# Side chains at the interface of a minibinder and a bacterial Cache domain protein

The target is a bacterial Cache domain-containing protein: MKKFALCLMFLLCAGLFNQRTALAAPSEEALSKSVQNYFAPLFAGLQAAAEQQPTVDNFREVMKPFLADIDGFFGSTLLDSDFVIRKVYRRRNFLAVGYDLKKVRELDYFWDLMRKSPSPQLSEPGHGSLLQPRLIAMRYPIMQDGQLTGVVSLMIRTKAFLEATGLDQVDTYRIVCRGQEAEAEGELGKDYRQITLQLPANEWLIQYR

The starting design is a 78-residue minibinder: NDNDMTADDALDALIMMMMQPEPLEKYRPTLIPLLEKKLKKLEAKFDSLVASGASQEEIMKVAAQVIKAEIQIEELKS

Co-folded model of the target and the binder:
């Protein structure tokens, strides 16, 4: 009896949710604009901070006005021109200072590009695990006299991106970044919408329904 | 500083290092006791919610956090 009552309540909730999900799926134009509008102010804030030429001594003061109101904020770092972490925004994350991010082979594309042609970068969503949430990373070069002197970085929780764009409300979605699947939820089937976005250093294909 | 560090703070620092094997191995002895402390707090929260007659949804949420912490500790010890 109690097992059936719990199963019935679950099925009723799933039925109501399915109806609302089908009605809530955004158009391709609306989703494309939403994704671009999500990242544009984040990169604008990173740019403004990078133009202040932050150092180890003032990094937190430079970043604080920008980071204070970011929904889903996870962390921010100052890298030197060799991509070594020189400062972390959250004081309690001090153990990461001194780590050489060139040791992370999956980031080789981004470091090669940053050295050769310094520019803003959006990394694909990282896979979550029981030890870490799913995250999106953004980077902006610090330049002096045309030379790369460092990098400011921002990591946000992927959940915040999904909520802000409405992708958390669709039945299924798939995000392919630079030709590789980075994030997926549900089973896509054959009747889905899709958009392609040219984001900083990263082409995203989003399929959803 | 180390005495006030939570499991979440230690994990966040490792995530800044992209969970690479070298820093994970270096900090594993520190992380395991912090997670065990977190697990004890979650188990106490679960017991408190049951005793106070909290909703089944609230209790199940904390139970999931207990199970997650247990698996995290087991994975780190293996």

All structures here are predicted, and every change in binding is a computational model's estimate rather than a measurement.

## Helix 3 and the target's L130–L131 loop

The first mutant carries E75Y in the binder's third helix, and predicted affinity increases. The original glutamate only grazes target L130, whereas the tyrosine lies against both L130 and L131. An aromatic ring is probably a better partner for these greasy loop residues than a charged carboxylate. Elsewhere, binder A13 gains contact with target L95 and binder L24 with target L131, while binder K68 and L76 let go of the leucine pair. This mutant becomes the parent, the design on which further mutations are made.

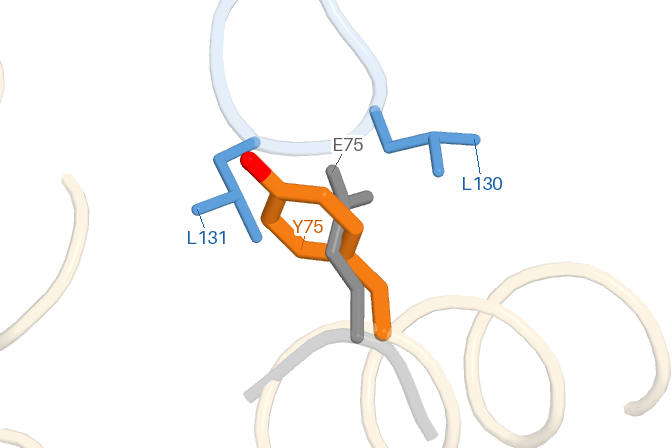
E75Y beside target L130 and L131, with the old side chain in gray, the new one in orange and target residues in blue. Only one of the repeated predictions is pictured each time, with dashes for its possible hydrogen bonds; the text follows the consensus of the predictions, so the two can differ.

One turn back along the helix, I71Y leaves predicted affinity about where it was. Isoleucine and tyrosine both rest against target L130, so the larger ring seems to offer nothing extra here. Binder M5 also picks up target F94, with no evident benefit. The parent keeps I71.

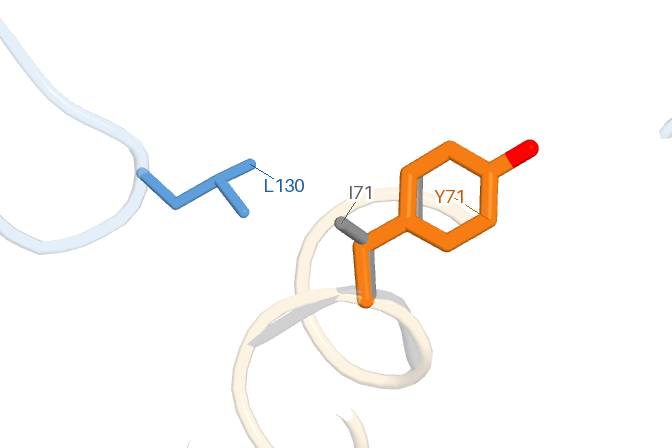
I71Y next to target L130, with the old binder overlaid on the new pose.

Combining E22P in helix 2 with Q72E in helix 3 is predicted to be severely damaging. In the parent, binder E22 brushes target Y99 and K103, while binder Q72 nestles against target L130 and L131 and hydrogen-bonds to the L130 backbone. The mutant cannot be placed reliably on the target. Glutamate lacks glutamine's hydrogen-bond donor, and proline restricts the backbone, so either mutation could be responsible. Neither is kept.

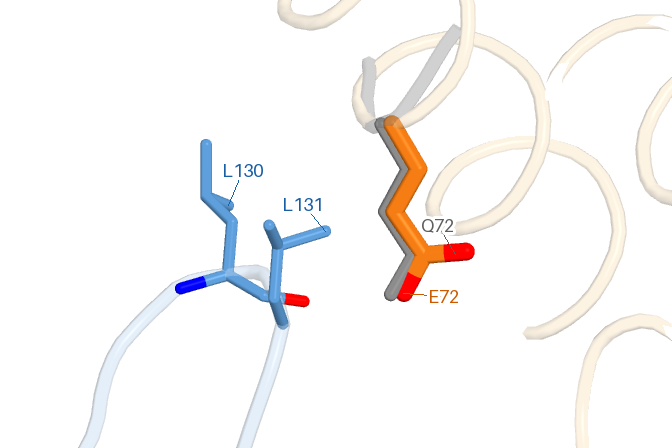
Q72E near target L130 and L131, with the mutant superimposed on the parent's pose.

## Helix 1 and its flanking loops

I15T, in the binder's first helix, is predicted to be advantageous. Threonine touches the same target residues as isoleucine, F74 and Q132, and the only contact change is that binder M18 leaves target L107. A smaller, partly polar side chain may be more comfortable beside the Q132 amide, though the contacts alone do not explain the gain. I15T joins E75Y in the parent.

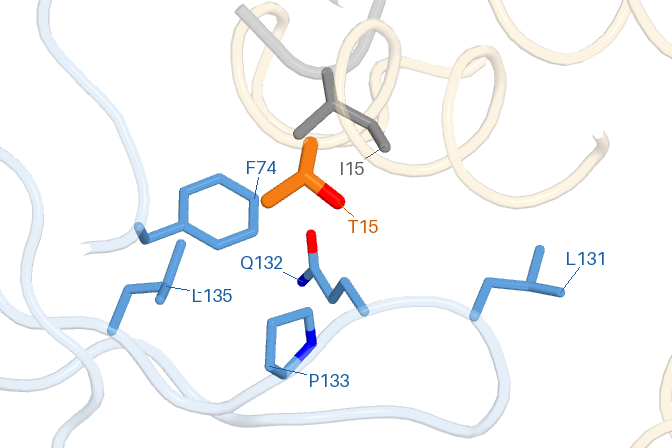
I15T among target F74, L131, Q132, P133 and L135.

The next mutant changes the loops on both sides of helix 1 with D4E and M18G, and it is superior by the score. Binder D4 has no consistent partner in the parent, and the longer glutamate just reaches target R92. Binder M18 sits against target V104, which glycine hardly meets. The acid may benefit from the arginine's charge, or glycine may let its loop relax, but the two effects cannot be separated. Both mutations are carried forward.

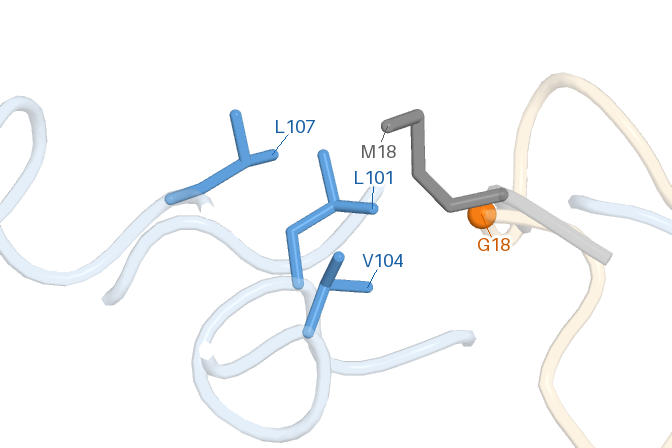
M18G with target L101, V104 and L107.

With Q20I in the loop after helix 1 and K68M in helix 3, predicted affinity decreases sharply. The parent's Q20 leans on target V104, and its K68 is only at the fringe of target L130. The mutant has no dependable bound structure to compare. Both mutations replace polar side chains with hydrophobic ones, which may be costly at positions partly exposed to water, but the blame cannot be assigned to either. The parent stays as it is.

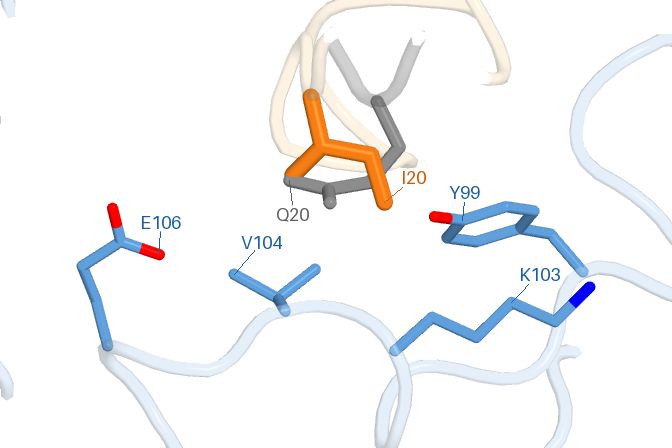
Q20I alongside target Y99, K103, V104 and E106.

## Contacts with target L130 and the R92–L95 stretch

I71Q, in helix 3, is predicted to be tolerated, with no real gain or loss. Glutamine meets target L130 just as isoleucine and tyrosine do. Since branched, aromatic and polar side chains fare alike, this contact appears to demand little in shape or chemistry. The mutation is not adopted.

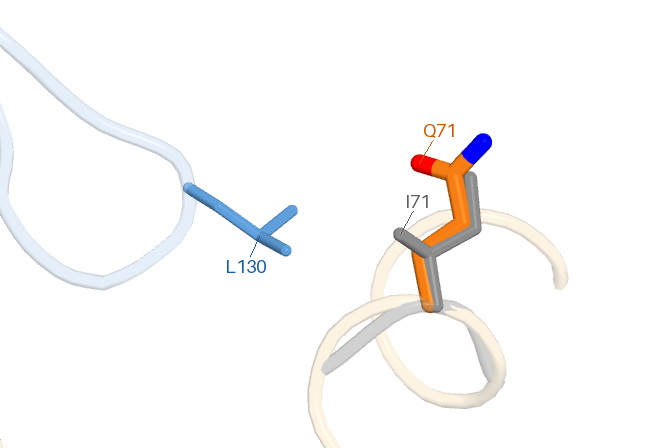
I71Q beside target L130, with the old binder laid over the new pose.

In helix 1, A10L is expected neither to help nor to hurt. Alanine makes only glancing contact with target L95, and leucine does no better despite its length. Meanwhile, binder A13 loses its own contact with L95. Extra hydrophobic bulk seems to earn nothing unless it settles against the target, and the parent retains alanine.

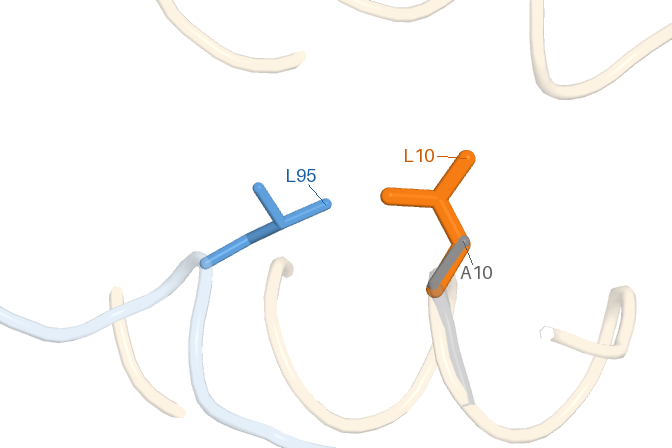
A10L near target L95, with the old binder aligned to the new pose.

A mutant pairing D9F in helix 1 with Y27I in helix 2 is far inferior by the score. In the parent, binder D9 lies along target R92 and forms a backbone hydrogen bond with target N93, while binder Y27 presses on target L95. No trustworthy pose emerges for the mutant. Phenylalanine removes a negative charge beside an arginine, and isoleucine has less reach than tyrosine, so either could undermine this side of the interface. Both are discarded.

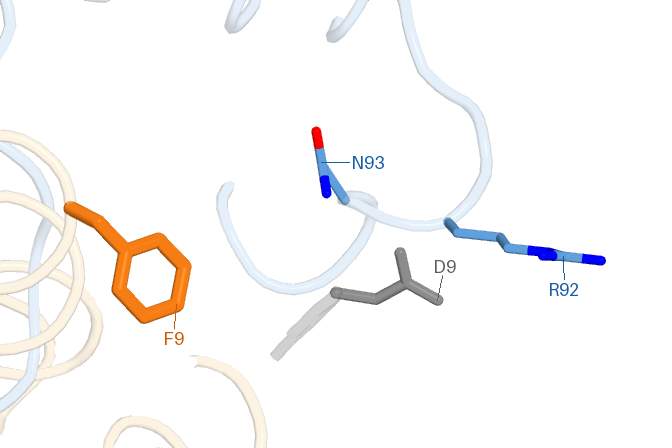
D9F with target R92 and N93, with the mutant placed on the parent's pose.

## Around target L130, L131 and Q132

Predicted affinity holds steady with M19N, in the loop after helix 1. Methionine spans target L131 and Q132. Asparagine gives up the leucine but stays against Q132 and hydrogen-bonds to it, and binder D2 gains a backbone hydrogen bond to target R92. The new polar interactions may roughly repay the lost hydrophobic contact. M19 remains in the parent.

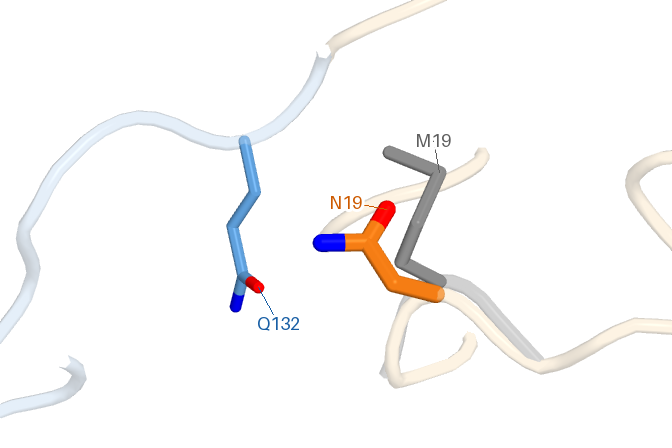
M19N next to target Q132, with the old binder overlaid on the new pose.

Together, L11E in helix 1 and Y75L in helix 3 are expected to hurt a great deal. Glutamate still touches target L131, as binder L11 does, but it brings a charge up to a nonpolar side chain. Leucine at binder position 75 only skims target L130, where tyrosine covers both L130 and L131. Binder L24 also loses target L131.

Other contacts appear: a salt bridge from binder D12 to target R90, binder M16 against target G75, and binder K68 against target L130. They do not make up the difference. Poorer hydrophobic cover for L131 is a plausible cause, to which both mutations could contribute, and the pair is dropped.

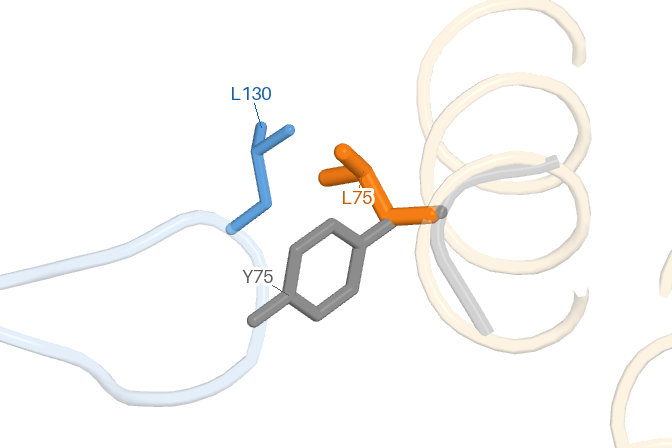
Y75L beside target L130, with the old binder superimposed on the new pose.

I71M comes out level with the parent by the score. The flexible methionine keeps this helix 3 position in contact with target L130, like every other residue tried there. That strengthens the impression of a permissive site, and isoleucine stays.

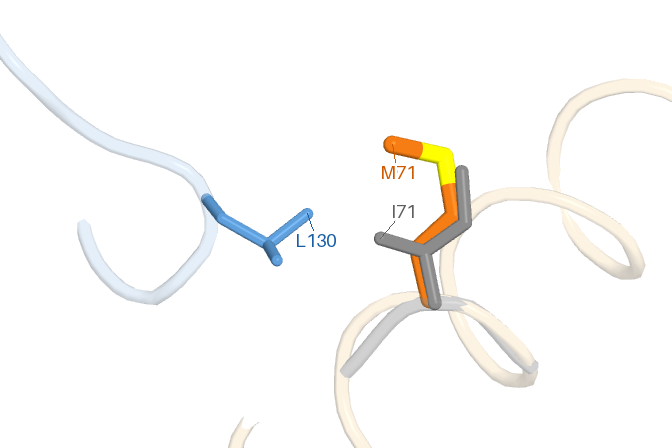
I71M and target L130, with the old binder aligned to the new pose.

Predicted affinity decreases with L11V, a single mutation in helix 1. Valine still reaches target L131, but binder L24 no longer does. Binder M16 gains target G75 and binder E22 hydrogen-bonds to target Y99, without offsetting the loss. Valine is shorter than leucine and less at home in a helix, so it may support the cluster around L131 less well. The parent keeps its leucine.

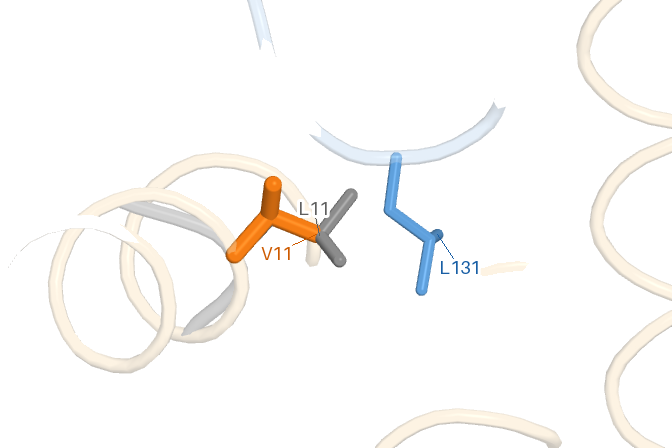
L11V against target L131, with the old binder laid over the new pose.

L11W puts a much larger residue at the same position and is predicted to be damaging. Tryptophan maintains the contact with target L131 and adds a hydrogen bond to its backbone, while binder E22 forms a salt bridge with target K103. However, binder M19 and L24 both lose target L131, and binder T15 loses target Q132. The bulky ring probably displaces its neighbors from the loop. Taken with valine, this suggests that position 11 needs a close fit in size, and L11 again stays.

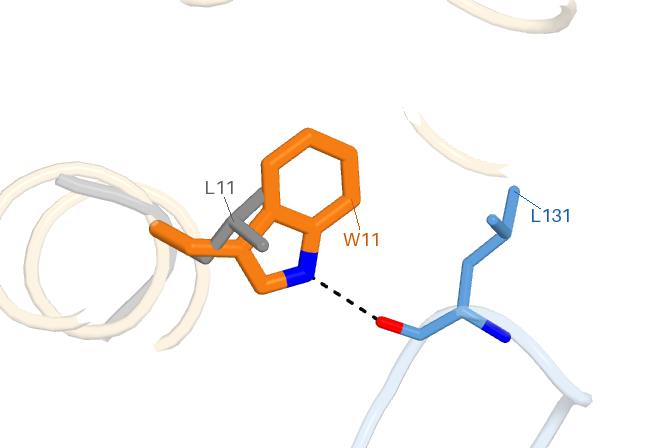
L11W alongside target L131.

## The binder's approach to target Y99

P23F, near the start of helix 2, is expected to hurt badly. Proline and phenylalanine both lie against target Y99, but in the mutant binder M16 loses target A96 and binder Y27 loses target L95. Binder A63 also meets target C7, outside the main site, a contact of uncertain meaning. Proline is compact and suits the first turn of a helix, so replacing it may disturb how the neighboring side chains are presented. The mutation is set aside.

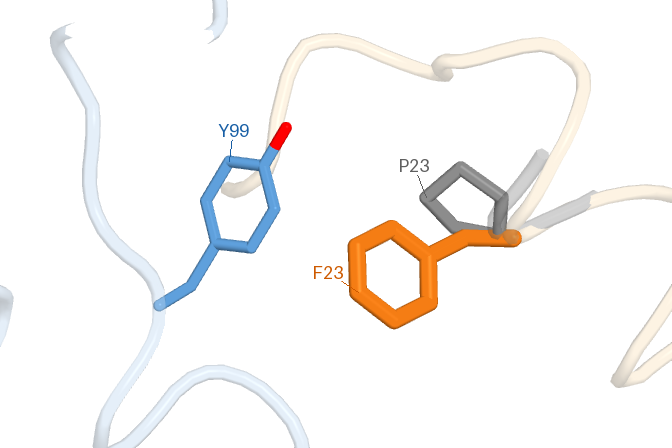
P23F next to target Y99, with the old binder overlaid on the new pose.

In the preceding loop, Q20R is predicted to be tolerated but brings no advantage. Arginine preserves glutamine's contact with target V104, extends to target Y99 and forms a salt bridge with target E106. Exposed salt bridges often yield little once the charges shed water and the side chains lose freedom, which may be the case here. The parent retains Q20.

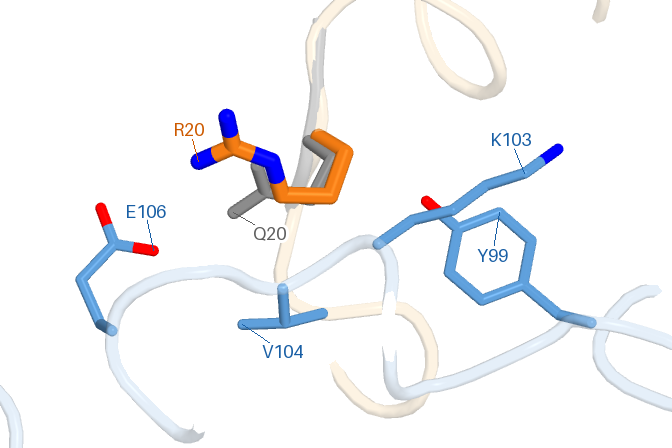
Q20R among target Y99, K103, V104 and E106.

With E22W in helix 2, predicted affinity decreases steeply. Binder E22 makes only light contact with target Y99 and K103, and the mutant gives no reliable bound arrangement, so direct contacts do not account for the size of the drop. Glutamate may stabilize the start of the helix or complement the positive charge of K103. The earlier E22P also removes this acid, although its effect is mixed with that of Q72E. E22W is not carried forward.

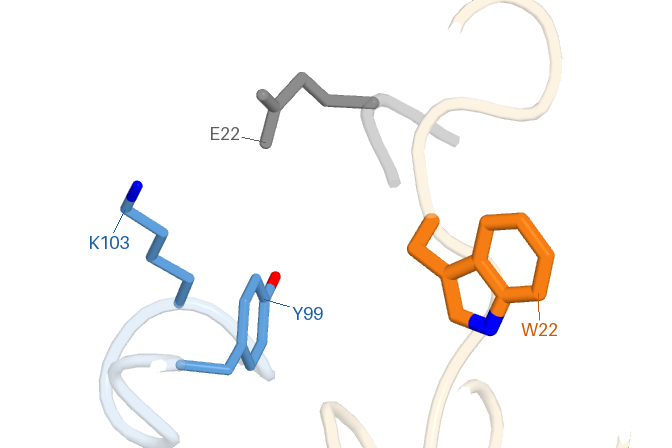
E22W near target Y99 and K103, with the mutant superimposed on the parent's pose.

## The whole interface

The best design of the series carries D4E, I15T, M18G and E75Y. It is far superior to the starting design by the score, and its interface is predicted with confidence.

Its sequence is: NDNEMTADDALDALTMMGMQPEPLEKYRPTLIPLLEKKLKKLEAKFDSLVASGASQEEIMKVAAQVIKAEIQIEYLKS

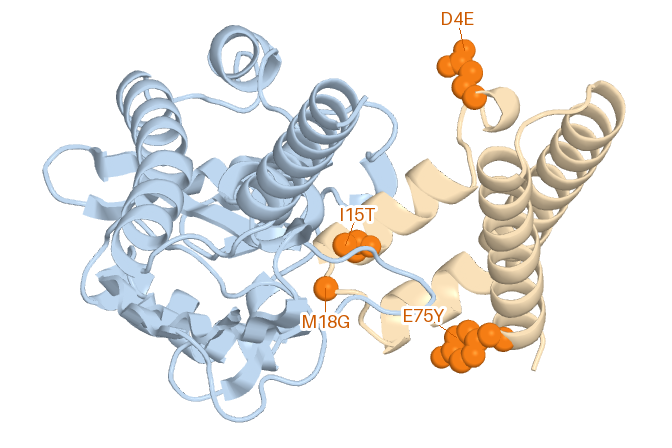
The final complex, with the target in pale blue, the binder in pale orange and side chains that differ from the start as orange spheres.

The predictions favor a binder that surrounds the target's L130–L131 loop with well-fitted, largely nonpolar surface. The clearest preferences are for an aromatic tyrosine at binder position 75 and a medium-sized leucine at 11, where both valine and tryptophan fall short. Binder M19 and L24 join this cluster, and Q72 adds a hydrogen bond to the target backbone. Nearby, facing target F74 and Q132, binder position 15 does better with threonine than isoleucine.

Along the target's R92–Y99 stretch, the favored design keeps aspartate at binder position 9, proline at 23 and tyrosine at 27, with glutamate at 22 on the rim. The evidence for binder D9, Y27 and Q72 comes only from double mutants, as does that for E4 and G18. Binder M5, A13, M16 and M17 supply further hydrophobic contacts, and D12 lies against target F74, but none of these is varied.

There is room for change at binder position 71, which accepts tyrosine, glutamine or methionine, and A10L, M19N and Q20R are also predicted to be tolerated. The predictions argue against large aromatic residues at binder positions 22 and 23, against making 20 and 68 hydrophobic together, and against trading the close fit around target L131 for extra hydrogen bonds or salt bridges through mutations at position 11.